# Mutational analysis of a nanobody designed against the FlbA RGS domain

The starting design is a 123-residue nanobody with no reliably modelled position on its target, the RGS domain of the developmental regulator FlbA from Emericella nidulans. All structures and binding effects described here are computed, not measured.

Target sequence: SNNARLNHILQDPALRLLFREFLRFSLCEENLSFYIDVSEFTTQYHKFDKVGHFKKPDAVRETLAAAYGLYNAFLAPGSPCELNIDHALRNSLASRMTKAVGDDDSMLKSLQEVVQLFEMAQTSVFKLMSSDSVPKFLRDPKYSAI

Starting design: QLQLQESGPGLVKPSETLSLTCTVSGGSVIKKGFDQSWIRQPPGKGLEWIGHIDDSGSTNYNPSLENRVTISVDTSKNQFSLKLSSVTAADTAVYYCARTLLVTGQGIVILYRGQGTLVTVSS

Co-folded model of the target and the binder:
Amino acid sequence: SNNARLNHILQDPALRLLFREFLRFSLCEENLSFYIDVSEFTTQYHKFDKVGHFKKPDAVRETLAAAYGLYNAFLAPGSPCELNIDHALRNSLASRMTKAVGDDDSMLKSLQEVVQLFEMAQTSVFKLMSSDSVPKFLRDPKYSAI
Amino acid sequence: QLQLQESGPGLVKPSETLSLTCTVSGGSVIKKGFDQSWIRQPPGKGLEWIGHIDDSGSTNYNPSLENRVTISVDTSKNQFSLKLSSVTAADTAVYYCARTLLVTGQGIVILYRGQGTLVTVSS
Repeated sequence: SNNARLNHILQDPALRLLFREFLRFSLCEENLSFYIDVSEFTTQYHKFDKVGHFKKPDAVRETLAAAYGLYNAFLAPGSPCELNIDHALRNSLASRMTKAVGDDDSMLKSLQEVVQLFEMAQTSVFKLMSSDSVPKFLRDPKYSAI
Repeated sequence: QLQLQESGPGLVKPSETLSLTCTVSGGSVIKKGFDQSWIRQPPGKGLEWIGHIDDSGSTNYNPSLENRVTISVDTSKNQFSLKLSSVTAADTAVYYCARTLLVTGQGIVILYRGQGTLVTVSS
């Protein structure tokens, strides 16, 4: 399936580099960049959560700051790498990011919700790349011998 | 845990310069990607952003105040400061220092804030 092919491309450093080059040429590189950056963010979040790092309010705030960086880069209107994702999901992220900072207890809950929304956005971008970009990549004469 | 504490005179005479200092503890006064901000709340009104200084030392000020505002950082004391010149009674407010982040399209998010200090401009 194209989902399986995309996973294979993303796991192989050489294929991922070629796929990024293809996306840059077709002006869709921001989709892959978002996927990779969200993966790094969520991996770090789950690692910190597992080891109890978020008992420290500063750790929660710094992780939220990283989430704001992702929002500013990919989701904010007019952002340099603005994604084409579902408006309802974009609006949910924007709304939650606006309300994320508060007292220490509510900030952790807000962070958890923001992570879930980024994971949903990442899934949406994965499906877009799988349905649109992967078939074009595999049939492009420059990359079809792979 | 990062803490911010305002200090300075609570009473300033008209036409003088209001000078406040924010002392940062539990972390560095400069943090990459974050802004060091001054915000005030006049009596009975909402919060008003005064300005900030970013991690590179670049400043940005509220246009309505910009000719009277100077924000600076002293990394050796782990502090940042506000000077507001030529004050009038309209500058009476609770002043807060804060660590903030600009969220494009959504505005300024306050990540950390001091408790605030009342500054009264009075003869």

Each step mutates the incumbent, the best design so far. Mutations are always in the binder.

Step 1. Gln36→Trp/Ile110→Val alters CDR1 and CDR3, where neither original residue has a defined contact. The variant behaves as a compromised binder in the prediction and is dropped. Its placement remains uncertain, so contacts cannot explain the loss.

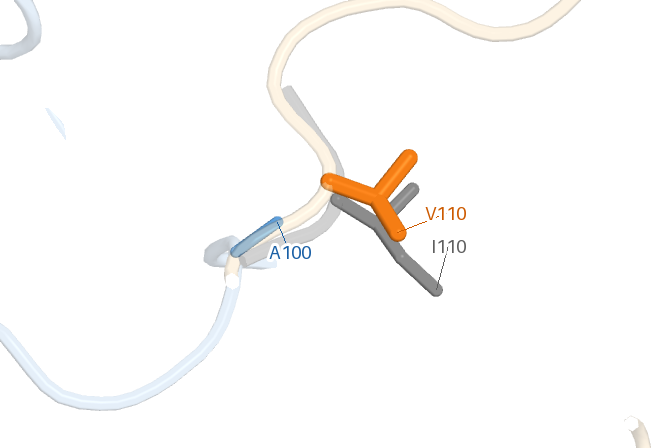
Ile110→Val is shown near target Ala100, with the old side chain gray, the new one orange and the target blue. Each close-up shows one of several predicted models, with close polar atoms joined by dashes; some don't hold up in repeat predictions, and the text doesn't count them.

Step 2. Thr104→Tyr/Val109→Lys enlarges two CDR3 residues that have no established partners. The pair is predicted to weaken the interaction and is discarded. No dependable pose emerges to suggest why.

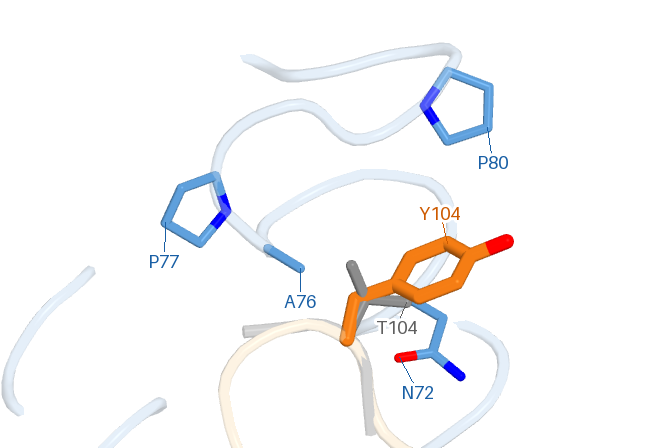
Thr104→Tyr is shown with target Asn72, Ala76, Pro77 and Pro80.

Step 3. Leu111→Val/Tyr112→Ile puts smaller, β-branched side chains at two CDR3 positions, also without assigned contacts. Introduced into this binder, the pair is a setback for computed binding. The pose is still unresolved, and the starting design stays.

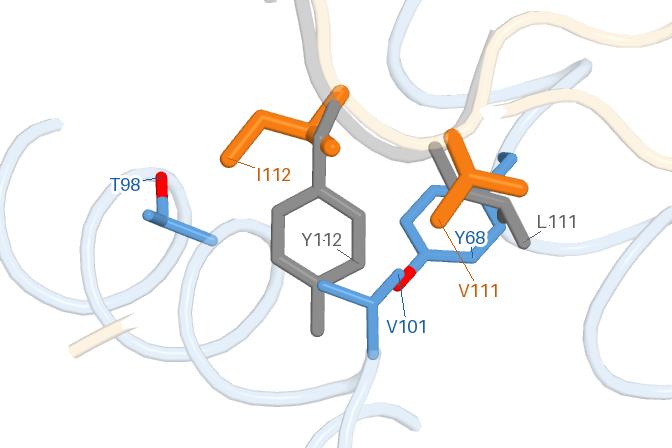
Leu111→Val/Tyr112→Ile is shown with target Tyr68, Thr98 and Val101, the old binder overlaid on the new pose.

Step 4. Gly33→Asn/Asp35→Tyr/Gln106→Arg changes two CDR1 residues and one in CDR3, none with a defined partner. The variant behaves as a greatly improved binder in the prediction and becomes the incumbent. A pose now emerges: Asn33 rests on target Ala65, Tyr35 grazes target Asn72, and Arg106 hydrogen-bonds to target Asn91 and lies against Ala94. Replacing glycine may stiffen CDR1 while arginine extends the reach of CDR3, but their contributions cannot be separated.

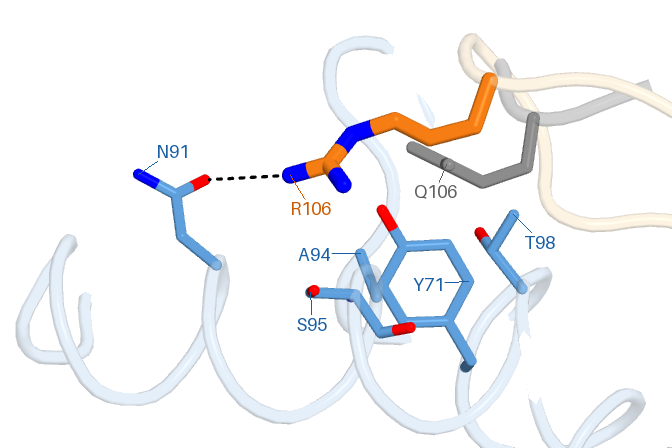
Gln106→Arg is shown with target Tyr71, Asn91, Ala94 and Thr98.

Step 5. Val103→Arg/Tyr112→Gln replaces a CDR3 valine nestled among target Tyr68, Tyr71, Ala94 and Met97, and a tyrosine that hydrogen-bonds to target Asp58 and leans on Arg61. The pair sharply weakens the predicted interaction and is rejected. The pose becomes undefined, plausibly because a long, charged side chain fits the nonpolar patch poorly and glutamine lacks tyrosine's broad packing surface.

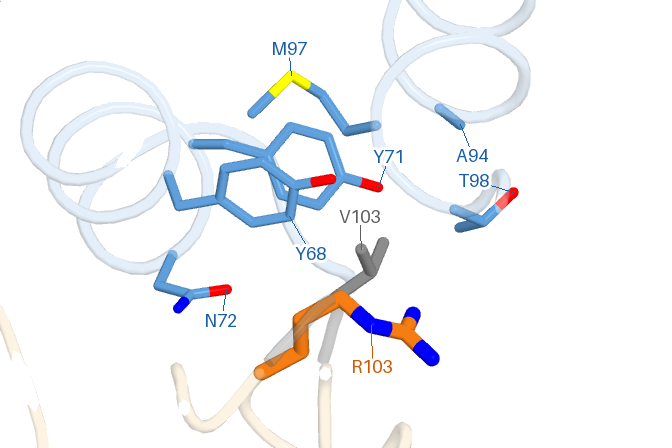
Val103→Arg is shown with target Tyr68, Tyr71, Ala94 and Met97.

Step 6. Asn33→Gly/Ser56→Arg/Thr104→Lys spans all three CDRs. Asn33 touches target Ala65, Ser56 has no consistent partner, and Thr104 meets target Ala76 while hydrogen-bonding to Asn72 through both backbone and side chain. The combination is a large setback for predicted binding and is dropped. The binder can no longer be placed reliably, perhaps reflecting a looser CDR1 or the missing threonine hydroxyl.

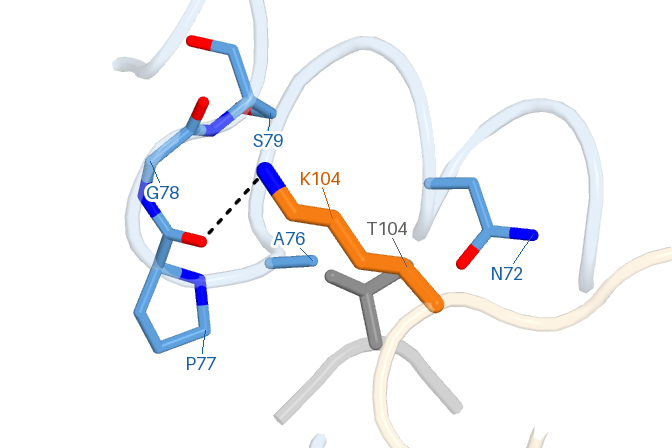
Thr104→Lys is shown with target Asn72, Ala76 and Gly78.

Step 7. Ser56→Arg/Thr104→Ile/Arg106→Leu changes the same serine and threonine, plus the arginine contacting target Asn91 and Ala94. The variant is modelled as a compromised binder and is not kept. Arg56 finds no partner. Ile104 retains the backbone bond to target Asn72 but cannot make the side-chain bond, and Leu106 settles against target Tyr68 and Thr98. Lost polar contacts and reduced CDR1 packing may outweigh new bonds between the binder's N-terminus and target Asp58.

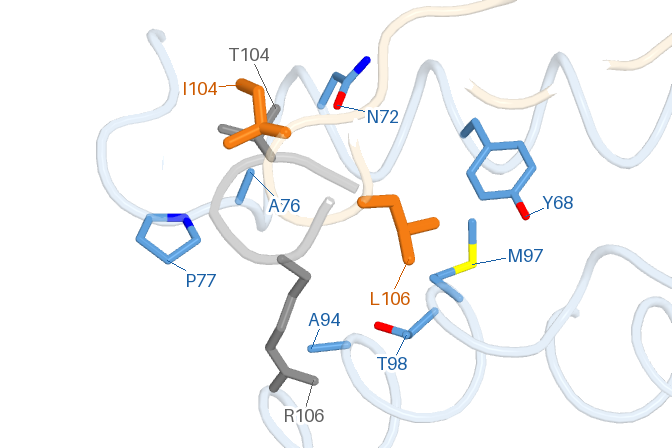
Thr104→Ile/Arg106→Leu is shown with target Tyr68, Asn72, Ala76 and Thr98.

Step 8. Gln36→Glu adds a negative charge at a CDR1 position with no persistent target contact. It strengthens the predicted interaction and is carried forward. Glu36 has no steady partner either, so contacts do not explain the gain; an electrostatic or conformational effect is possible.

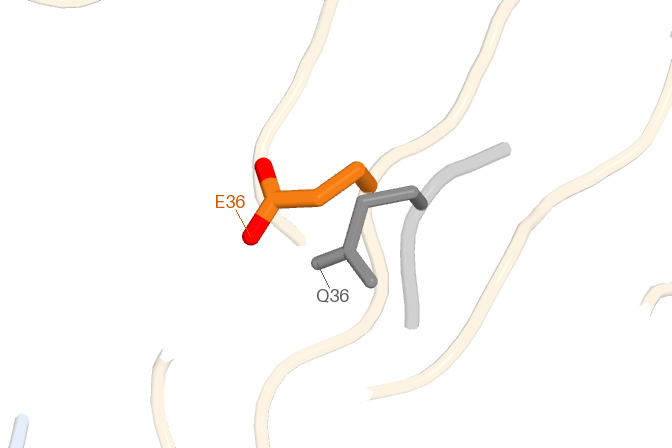
Gln36→Glu is shown with no target residue near enough to draw.

Step 9. Ile30→Arg/Thr104→Lys/Arg106→Leu replaces a CDR1 residue without a regular partner, the threonine bonded to target Asn72, and the arginine resting on target Ala94. The set is a major setback for computed binding and is discarded. Arg30 stays unengaged, Lys104 trades the side-chain bond to target Asn72 for one to the Gly78 backbone, and Leu106 meets target Tyr71. The binder shifts and loses CDR1 packing on target Glu62 and Ala65, which probably contributes.

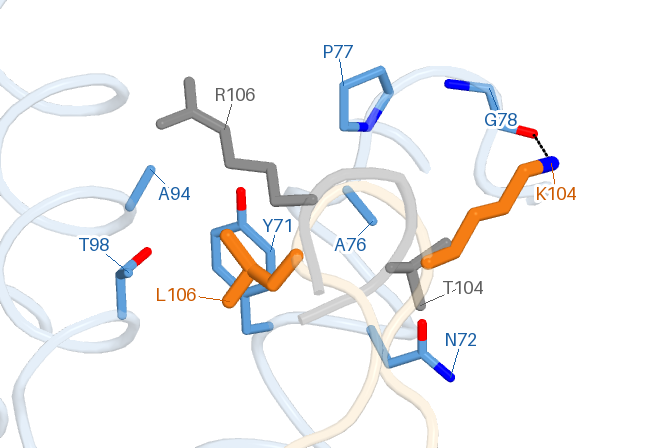
Thr104→Lys/Arg106→Leu is shown with target Tyr71, Asn72, Gly78 and Ala94.

Step 10. Asn33→Phe/Phe34→Lys/Leu102→Phe alters three interface residues. Asn33 touches target Ala65, Phe34 covers target Arg61, Glu62 and Ala65, and the Leu102 backbone in CDR3 bonds to target Asn72. The variant behaves as a severely compromised binder in the prediction and is rejected. No clear pose survives. Removing the Phe34 ring from the target helix is one plausible cause.

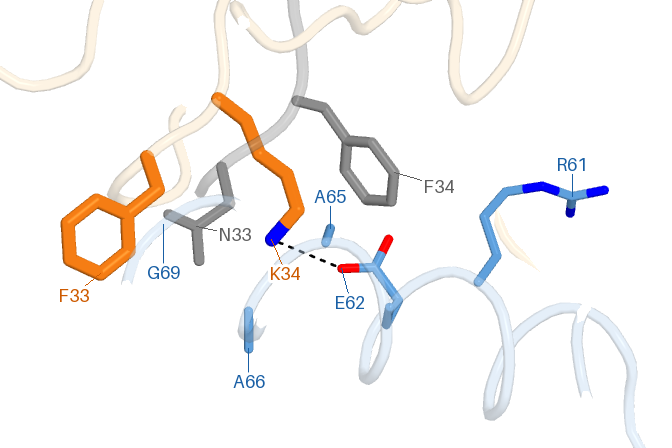
Asn33→Phe/Phe34→Lys is shown with target Arg61, Glu62, Ala65 and Ala66.

Step 11. Lys32→Met/Leu101→Ile changes a CDR1 lysine that brushes target Ala65 and a CDR3 leucine lying on target Ala65 and Tyr68. The pair strengthens the modelled interaction, giving a new incumbent. Met32 has no stable contact, and Ile101 keeps both partners. Nearby, binder Val103 exchanges target Tyr71 and Met97 for Thr98, the Thr104 backbone gains a bond to target Tyr71, and Arg106 bonds to the backbone of target Thr98. The β-branched isoleucine may reshape CDR3 favorably, although removing the lysine's charge could also matter.

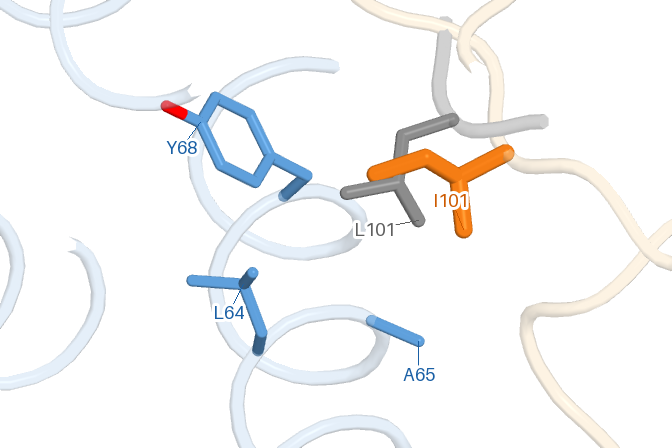
Leu101→Ile is shown with target Leu64, Ala65 and Tyr68.

Step 12. Val103→Tyr enlarges the CDR3 residue now seated against target Tyr68 and Thr98. It is a setback for predicted binding, so valine stays. Tyr103 contacts target Tyr68, Tyr71 and Met97 and bonds to the Ala94 backbone, but the binder moves and sheds CDR1 contacts with target Glu62, Ala65 and Ala66. The ring appears to gain local contacts at the other loop's expense.

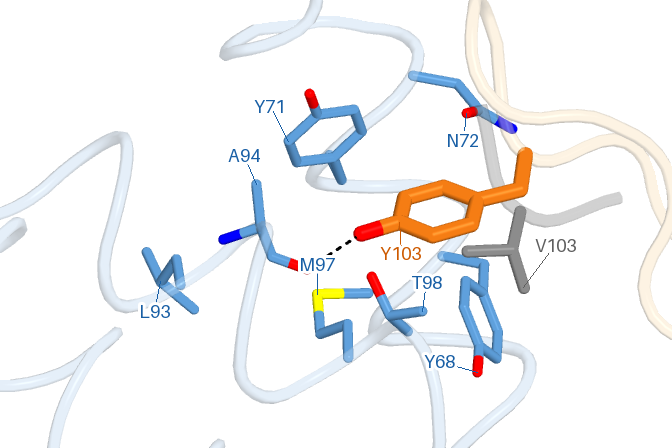
Val103→Tyr is shown with target Tyr68, Tyr71, Ala94 and Met97.

Step 13. Thr104→Lys/Arg106→Leu replaces the threonine bonded to target Tyr71 and Asn72 and the arginine bonded to the backbone of target Thr98 and Val101. The variant is predicted to be a heavily compromised binder and is dropped. Of those bonds, only the backbone link from position 104 to target Asn72 remains, and Leu106 lies on target Tyr71 and Met97. Losing these anchors may explain an accompanying shift that breaks the salt bridge between binder Lys31 and target Glu62.

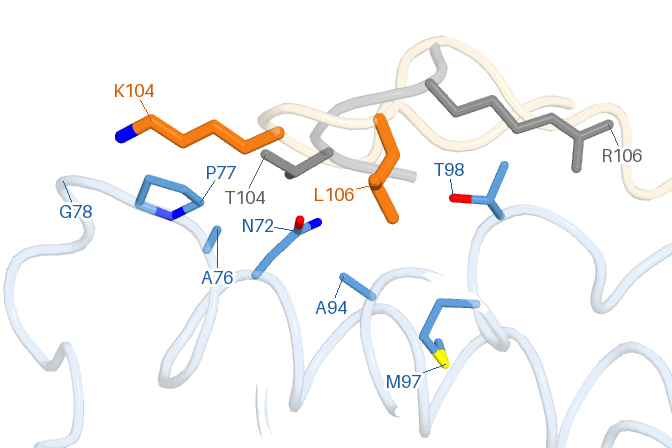
Thr104→Lys/Arg106→Leu is shown with target Asn72, Ala76, Met97 and Thr98.

Step 14. Phe34→Trp/Leu111→Asp changes the CDR1 ring on target Glu62 and Ala65, and a CDR3 leucine that contacts target Arg61 and Met107 and makes a backbone bond to the former. The pair greatly weakens the computed interaction and is rejected. Placement becomes uncertain. Aspartate is probably costly to bury in leucine's place, and tryptophan may be too large, but neither is tested alone.

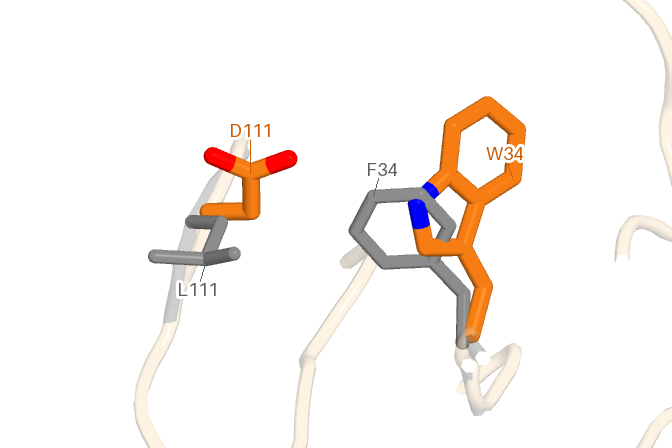
Phe34→Trp/Leu111→Asp is shown with the old binder overlaid on the new pose and no target residue close enough to draw.

Step 15. Thr104→Ile/Arg106→Leu puts hydrocarbons in place of the side chains bonded to target Asn72, Thr98 and Val101. The pair is a large setback for predicted binding and is not kept. Ile104 retains the backbone bond to target Asn72 and touches Ala76, Leu106 meets target Tyr71, and CDR1 again loses contacts as the binder shifts. Isoleucine preserves threonine's branching, so the missing hydroxyl, the missing arginine or both are likely responsible.

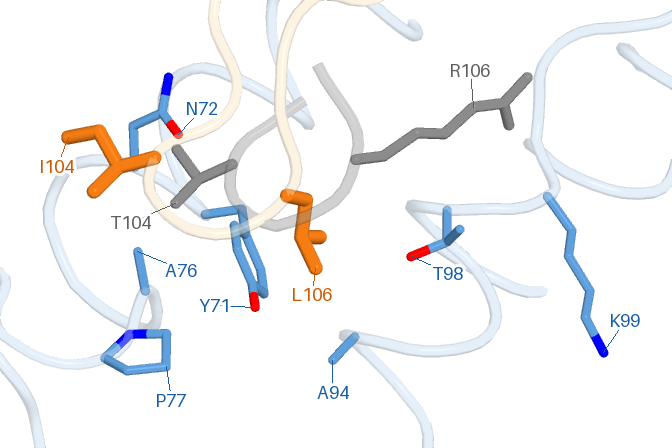
Thr104→Ile/Arg106→Leu is shown with target Tyr71, Asn72, Ala76 and Thr98.

Step 16. Lys31→Ser/Asn33→Tyr replaces the CDR1 lysine paired with target Glu62 and the asparagine on target Ala65 and Ala66. In the prediction, the variant behaves as a binder equivalent to the incumbent, which stays. The salt bridge disappears, as does packing between binder Leu111 and target Arg61, while Tyr33 keeps both alanines and reaches target Gly69. The wider coverage may offset the losses, or these contacts may matter little.

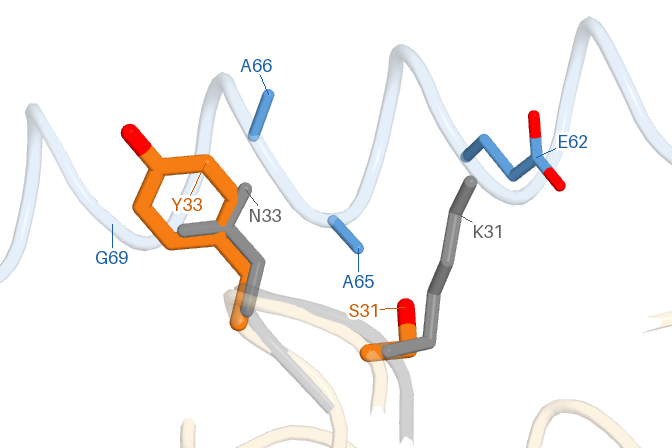
Lys31→Ser/Asn33→Tyr is shown with target Glu62, Ala65, Ala66 and Gly69.

Step 17. Asn33→Gly/Ile101→Leu/Arg106→Gln restores three starting residues. Asn33 and Ile101 together cover target Ala65, Ala66 and Tyr68, while Arg106 bonds to target Thr98 and Val101. The reversion greatly weakens the predicted interaction and is discarded. The binder loses its defined position. Since Leu101 supports a pose in earlier incumbents, positions 33 and 106 are the likelier causes.

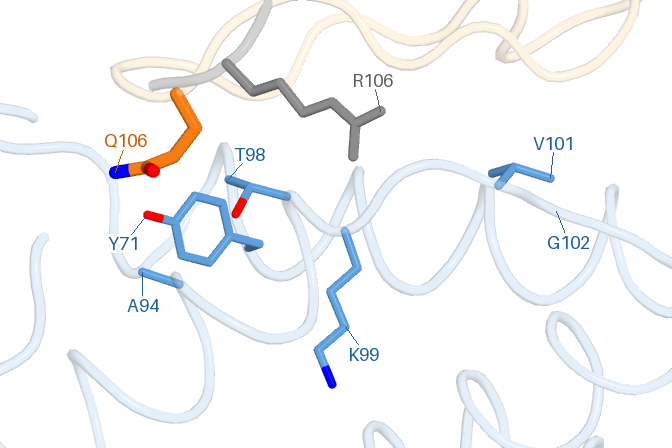
Arg106→Gln is shown with target Thr98, Lys99, Val101 and Gly102.

The best design comes from step 11 and carries Lys32→Met/Gly33→Asn/Asp35→Tyr/Gln36→Glu/Leu101→Ile/Gln106→Arg. It is predicted to bind far better than the start, with moderate confidence in the interface.

Final design: QLQLQESGPGLVKPSETLSLTCTVSGGSVIKMNFYESWIRQPPGKGLEWIGHIDDSGSTNYNPSLENRVTISVDTSKNQFSLKLSSVTAADTAVYYCARTILVTGRGIVILYRGQGTLVTVSS

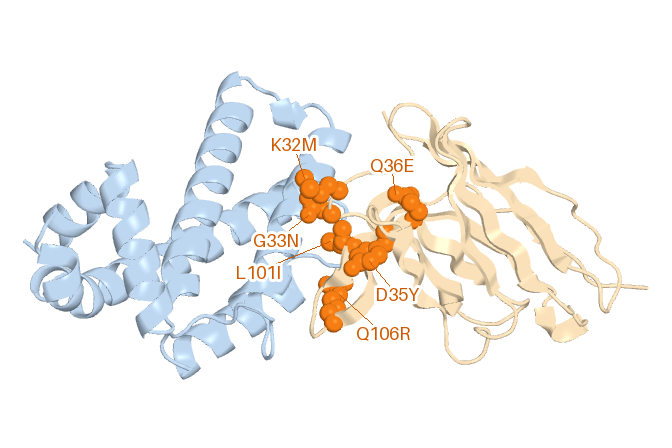
The final complex is shown with the target pale blue, the binder pale orange and side chains that differ from the start as orange spheres.

The predictions favor a binder that keeps both CDR1 and CDR3 on the target's helical face from Asp58 to Asn72. In CDR3, they favor compact nonpolar residues at 101 and 103 around target Tyr68, threonine at 104 to hydrogen-bond with target Asn72, and arginine at 106 to reach the target backbone at Thr98 and Val101. Binder Leu111 and Tyr112 supply nonpolar and aromatic packing around target Arg61, with the tyrosine also bonding to Asp58. In CDR1, the predictions favor Asn33 and Phe34 over target Ala65, and glutamate at 36 despite its lack of steady contact. Tyrosine at 33 is tolerated alongside serine at 31.

They disfavor bulk at 103 and, on evidence from combined mutations only, glycine at 33, charge at 34 or 111, and replacement of Thr104 or Arg106. New CDR3 contacts are not expected to help if they pull CDR1 away from the helix.